# Editing a minibinder against an Altererythrobacter tetratricopeptide repeat protein

The target was a tetratricopeptide repeat protein from Altererythrobacter.

Target sequence: MTVVSVPELRNKFSRAARLGPAFAALFLVFALSNSVGSLSKPPPDPRAMMMVQEGQLALSRGDTDGAIDAFEAALALDPGFDEAFVALADATRAQGLTGKSIDYYRRVLEGDPRHFGALAGEGQALAQKGALAKARRNLAVLQSLCGVNCPETVGLRMAINAGPSASLAAEDAGAAPLSN

Starting binder: RRRGRRGRRRRLRRRVQLILIIAYAYREAVKERLEAEGVPDGTIYHIMKTMQRTTNALVAELREAE

Modelled complex:
Amino acid sequence: MTVVSVPELRNKFSRAARLGPAFAALFLVFALSNSVGSLSKPPPDPRAMMMVQEGQLALSRGDTDGAIDAFEAALALDPGFDEAFVALADATRAQGLTGKSIDYYRRVLEGDPRHFGALAGEGQALAQKGALAKARRNLAVLQSLCGVNCPETVGLRMAINAGPSASLAAEDAGAAPLSN
Amino acid sequence: RRRGRRGRRRRLRRRVQLILIIAYAYREAVKERLEAEGVPDGTIYHIMKTMQRTTNALVAELREAE
């Protein structure tokens, strides 16, 4: 694709202005759209980014309820913020709220079906609920994208093999997995 | 003093917001470049995850310094 230089673009804008204001406005919108299109995705609302960071700090201090509140506030500010959805899904899964957790992961997967964290997290929540056929579908996608030895793939495979009761028992043996 | 603490907290908030915005833009640019080079999705994912963790660690250190 040939890049149009600034003088060349200015020239075309001048000619469009002679054809009428509506035509000039349309050209300007097109040019701005092309420039912004160099970014693959618009940045999240900075206020939502702050709320996610505060939630992560709350997790580091053991305040899971405070973290969830912060992640929910982030989504109120920016409903499309995938990082906030994944963080909220992870926190609710750790609390044993697997139904909510799955819903949050699915929100991410609707917009990004190849999201590793959401595939693995949803799969683990599905395995905890005993929905192993669905969890195996997530495993297959994750294996094809990351490989069989990827930590996310290994973690999900272990959760599926352990099943709902054995998975919870293994977490308890590892010191308070769901009570965190 | 209350006024000094409020001003320091506002300055910290602006610094963290700026760090998060810059870190996000940088991660997206790196991701786009890696995709264009044909780097496997798994490798890209781990690079992005590492960069995000580094940003979070930096912000945590900045908040502790306050």

All structures and outcomes here were computed, and none was measured at the bench.

## 1. Q17→N, E28→K

In the starting binder, the first parent, Q17 rested on target M50 and E28 grazed target K41. Making Q17→N and E28→K gave a loss in predicted affinity, so the parent stayed. The candidate could not be placed reliably. Asparagine may have been too short to reach the methionine, but the charge reversal could equally have been responsible.

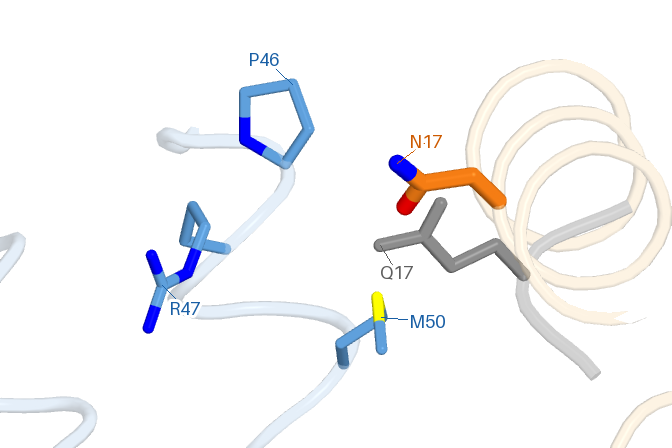
Q17→N, with the old side chain in gray, the new one in orange and target P46, R47 and M50 in blue. In every panel, a dashed line is a polar contact in that particular model; a bond that most other predictions lack is treated as absent in the text.

## 2. D41→E, H46→Q

Binder D41 formed a salt bridge with target R114 and touched target F116, while binder H46 lay against target P151. With D41→E and H46→Q in place, the candidate was predicted to outperform the parent, and replaced it. Those contacts survived, and Q46 added a hydrogen bond to target E152. That bond or glutamate's longer reach may have helped.

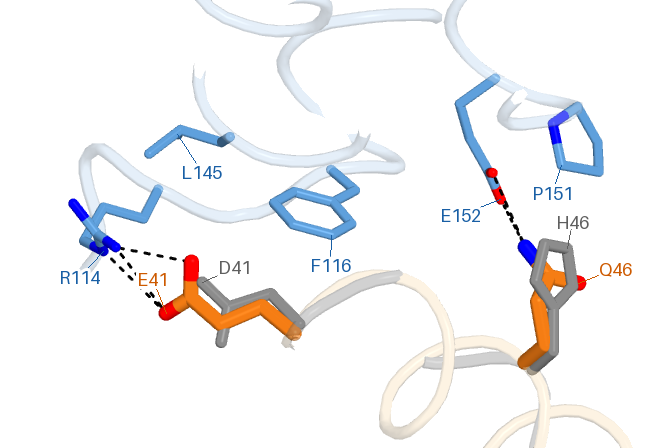
D41→E and H46→Q near target R114, F116, P151 and E152, with the old binder laid onto the new pose.

## 3. K49→H, E61→Q

Binder K49 made a salt bridge to target E152, whereas binder E61 had no steady partner. I would sum up the prediction for K49→H with E61→Q as much worse. No dependable pose emerged. Histidine, shorter and mostly uncharged, probably could not sustain the bridge, although that edit was not tried alone.

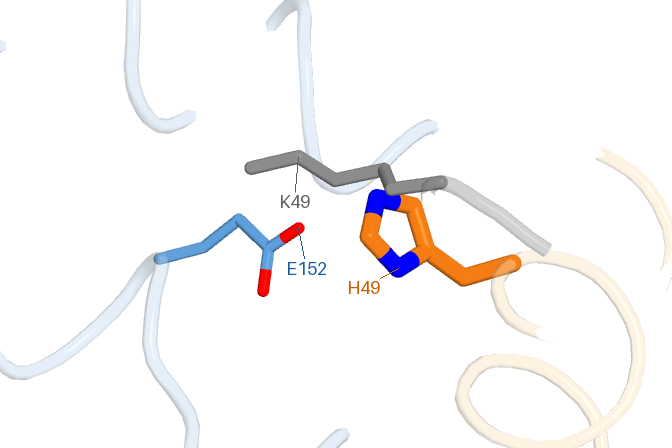
K49→H beside target E152.

## 4. N56→S, R63→M

Binder N56 met target Q53 through packing and a backbone hydrogen bond, and binder R63 was salt-bridged to target E54. N56→S with R63→M brought a large gain in predicted affinity, and both were carried forward.

S56 hydrogen-bonded to target Q53, and M63 leaned on target E54. The pose shifted, bringing binder L20, I21 and Y24 against target Q53, P43 and M49, respectively. I suspect these edits on the second helix let the first seat more closely.

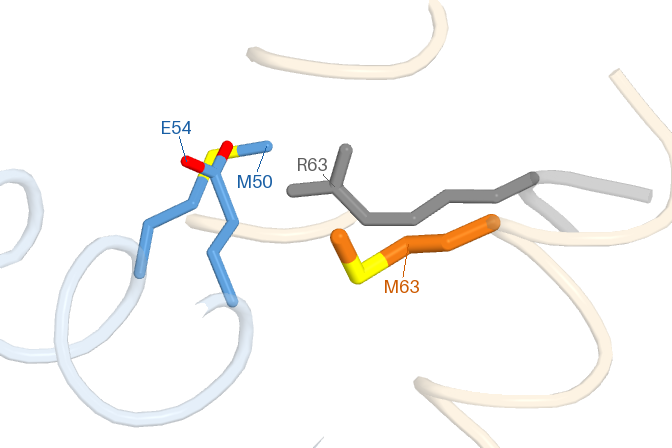
R63→M beside target M50 and E54.

## 5. L20→F, E64→G

Binder L20 sat among target M49, M50 and Q53; binder E64 touched target L57 and paired with target R61. With L20→F and E64→G, the candidate fell far below the parent in modelled affinity. F20 kept leucine's partners, but G64 lost its grip, and binder I21 and Y24 left target P43 and M49. A crowding ring, the missing salt bridge or glycine's loosening of the helix could each have contributed.

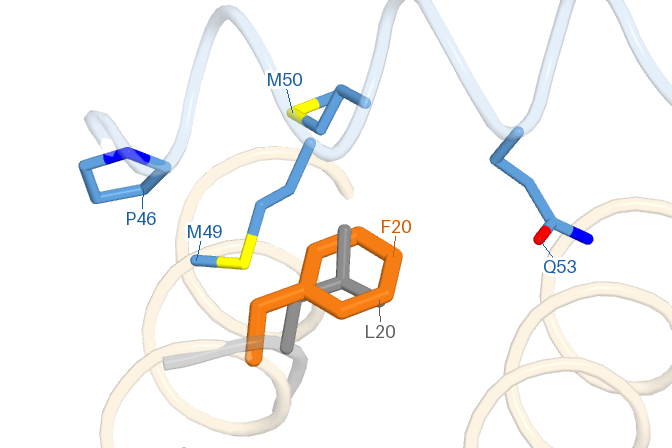
L20→F among target P46, M49, M50 and Q53.

## 6. Q17→L, T43→E, Q46→R

Binder Q17 touched target P46 and M50, binder T43 had no stable contact, and binder Q46 engaged target P151 and E152. The computed verdict on Q17→L, T43→E and Q46→R was far worse.

L17 kept the same neighbours and E43 stayed free, but R46 only brushed target C146 and C150. Binder M63 gained target L57, while binder I21 lost target P43. Giving up the glutamine's packing and hydrogen bond seemed the likeliest cost.

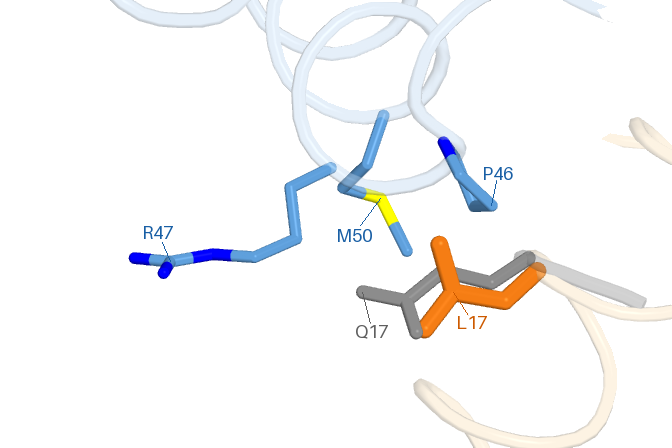
Q17→L near target P46, R47 and M50, with the old binder superposed on the new pose.

## 7. L20→I, Y24→F

Binder L20 contacted target M49, M50 and Q53, and binder Y24 covered target P43, P44 and M49. L20→I with Y24→F produced a large loss in predicted affinity. Both positions kept their partners, and only binder I21's contact with target P43 disappeared, so the contacts explained little. Leucine's shape or tyrosine's hydroxyl may have mattered.

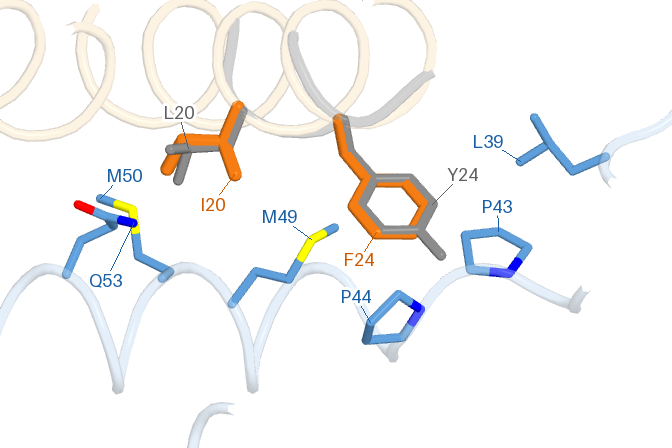
L20→I and Y24→F near target P43, P44, M49, M50 and Q53, with the old binder laid onto the new pose.

## 8. E41→I, V59→N

Binder E41 bridged to target R114 and rested on target F116, while binder V59 lay against target Q53. Carrying E41→I and V59→N, the candidate was expected to underperform the parent badly. It had no convincing docked position. Isoleucine cannot form a salt bridge, and asparagine may have packed less well than valine.

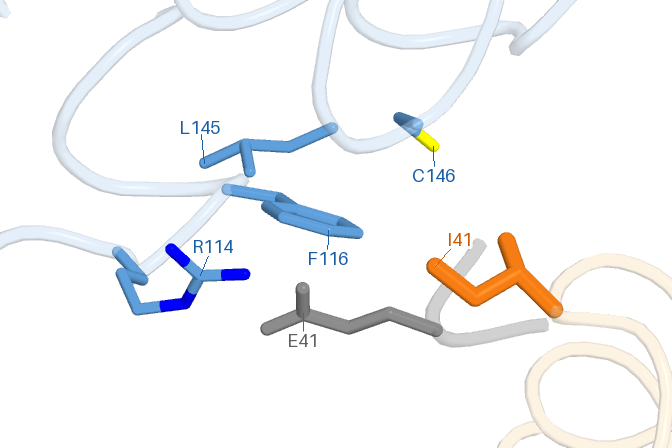
E41→I near target R114, F116, L145 and C146, with the candidate laid onto the parent's pose.

## 9. Q17→L, E28→Q

Binder Q17 lay on target P46 and M50, and binder E28 skimmed target L39. In a word, the prediction for Q17→L with E28→Q was worse. L17 retained its partners and Q28 settled against target L39, although binder I21 slipped off target P43. These small changes offered no clear explanation.

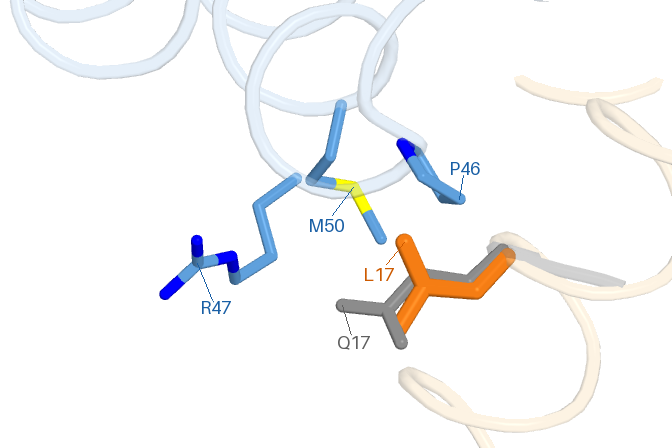
Q17→L beside target P46, R47 and M50, with the old binder overlaid on the new pose.

## 10. V16→I, I21→T, Y45→H

Binder V16 touched target M50, and binder I21 touched target P43 and P46. Binder Y45 lay against target F116 and E152, hydrogen-bonding to the latter. V16→I, I21→T and Y45→H together yielded a gain in predicted affinity, making this the new parent.

I16 and H45 preserved their predecessors' contacts, while T21 only grazed target P46 and M49. Binder Q17 gained target R47, binder M63 gained target M50 and L57, and binder Y24 lost target M49. Fuller nonpolar packing around target M50 may have outweighed the losses, though no single edit could be credited.

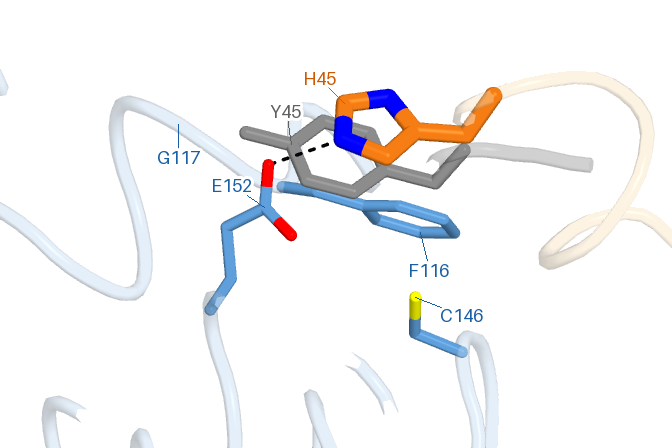
Y45→H beside target F116, G117, C146 and E152.

## 11. Y24→S, G42→R, V59→N

Binder Y24 covered target P43 and P44, binder G42 just reached target F116, L145 and C146, and binder V59 met target Q53. With Y24→S, G42→R and V59→N in place, the candidate trailed the parent by a wide predicted margin. Its placement was too uncertain to read contacts. Serine probably left the prolines uncovered, and arginine may not have fitted. V59→N had also appeared in candidate 8, but never alone.

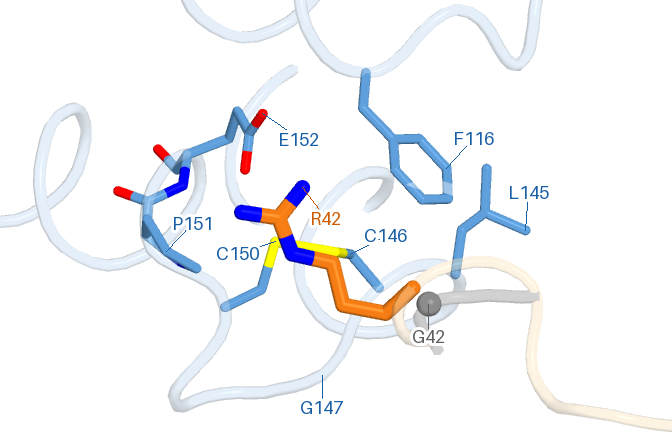
G42→R near target F116, L145 and C146, with the candidate superposed on the parent's pose.

## 12. Y24→K, E41→D, G42→A

Binder Y24 lay on target P43 and P44, binder E41 engaged target R114 and F116, and binder G42 skirted target F116, L145 and C146. I would call the computed result of Y24→K, E41→D and G42→A much worse. No trustworthy complex was obtained. Aspartate had made the salt bridge in the starting binder, so I suspect the lost ring or crowding at binder position 42 more than the shorter acid.

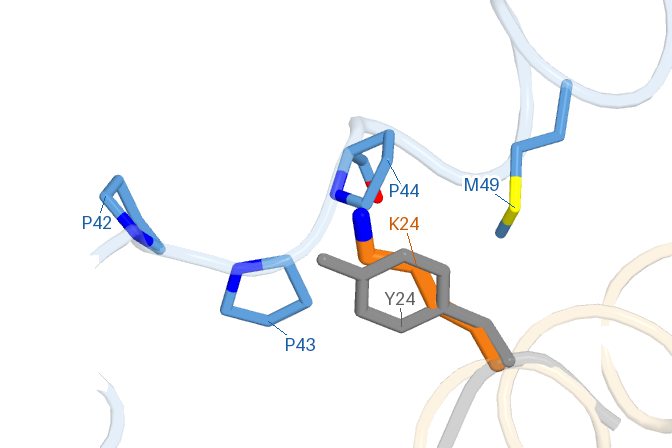
Y24→K near target P42, P43, P44 and M49, with the candidate laid onto the parent's pose.

## 13. I22→F, A25→F

Neither I22 nor A25 of the binder had a lasting target contact. I22→F with A25→F left predicted affinity near parity, and the parent was retained. The pose moved and F25 reached target P43, while F22 remained unengaged. The added packing apparently offered little net benefit.

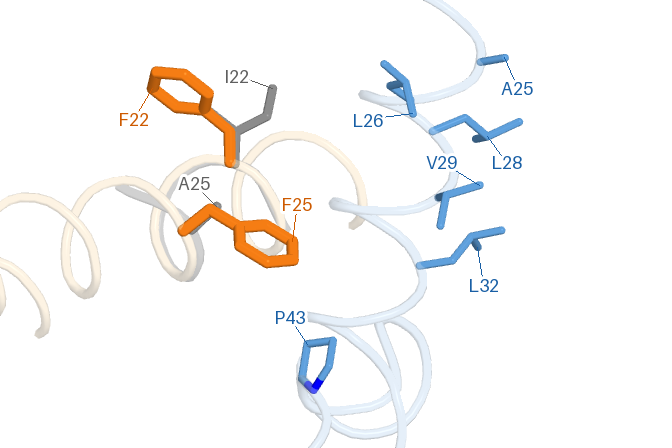
Binder edits I22→F and A25→F with target A25, L26, L28, V29, L32 and P43.

## 14. Q17→F, L20→A

Binder Q17 nestled against target P46, R47 and M50, and binder L20 against target M49 and Q53. With Q17→F and L20→A, the candidate was predicted to bind far more weakly than the parent. Its pose was unresolved. Alanine probably left a hollow, and the rigid ring a turn away may have obstructed docking.

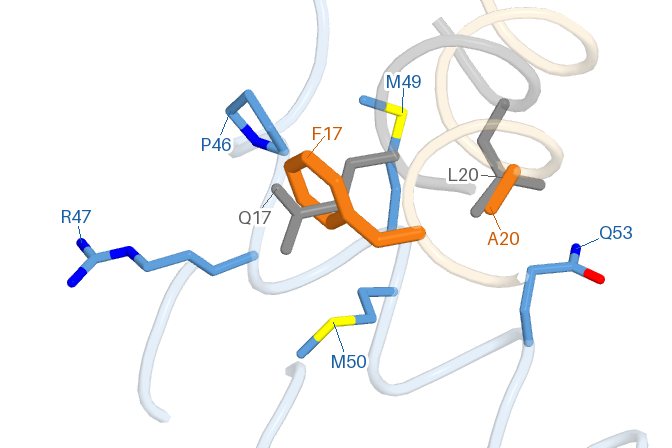
Q17→F and L20→A near target P46, R47, M49, M50 and Q53.

## 15. Q17→L, L18→A

Binder Q17 touched target P46, R47 and M50, while binder L18 had no regular partner. My word for the predicted effect of Q17→L with L18→A would be neutral, and neither was kept. L17 held the same contacts, A18 stayed free, and binder Y24 regained target M49. Leucine seemed tolerable here, suggesting that the losses in candidates 6 and 9 came from their other edits or their different parent.

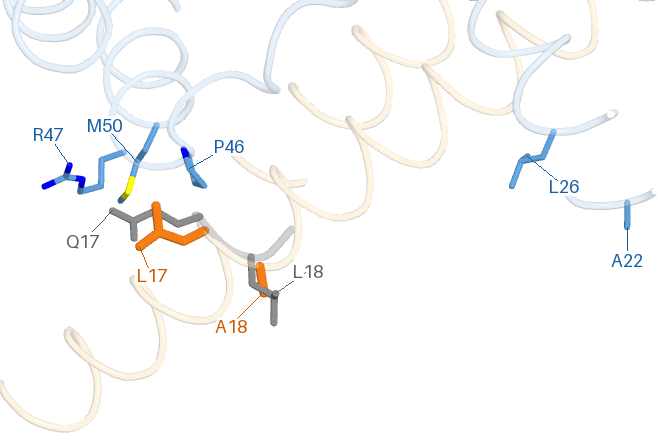
Q17→L and L18→A with target A22, L26, P46, R47 and M50.

## What the predictions favored

The best design was candidate 10, predicted to bind far better than the start, with a confidently modelled interface. It carried V16→I, I21→T, D41→E, Y45→H, H46→Q, N56→S and R63→M.

Final binder: RRRGRRGRRRRLRRRIQLILTIAYAYREAVKERLEAEGVPEGTIHQIMKTMQRTTSALVAELMEAE

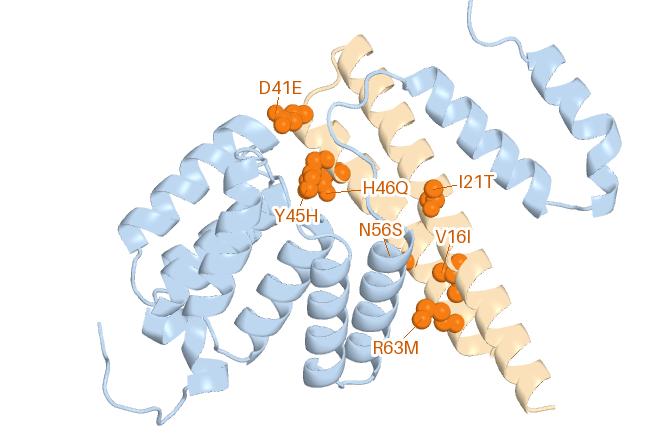
The final complex, with the target in pale blue, the binder in pale orange and side chains that differ from the start as orange spheres.

On the first helix, the predictions favored close packing over the target's prolines and methionines. Binder R13, I16 and Q17 gathered around target M50, binder L20 met target M49 and Q53, and binder Y24 covered target P43 and P44.

On the second helix, they favored matched polar groups: an acid at 41 for target R114, hydrogen bonders at 45 and 46 and a lysine at 49 for target E152, glutamine at 52 for target E83, and a small hydroxyl side chain at 56 for target Q53. Further along, the binder's nonpolar V59 and M63 covered the target helix from M50 to L57, and binder E64 paired with target R61.

They disfavored candidates that removed the binder's charges at 41, 49 or 64, replaced its L20 or Y24, or enlarged its G42. Since those edits always came with others, each is a caution rather than an isolated cause.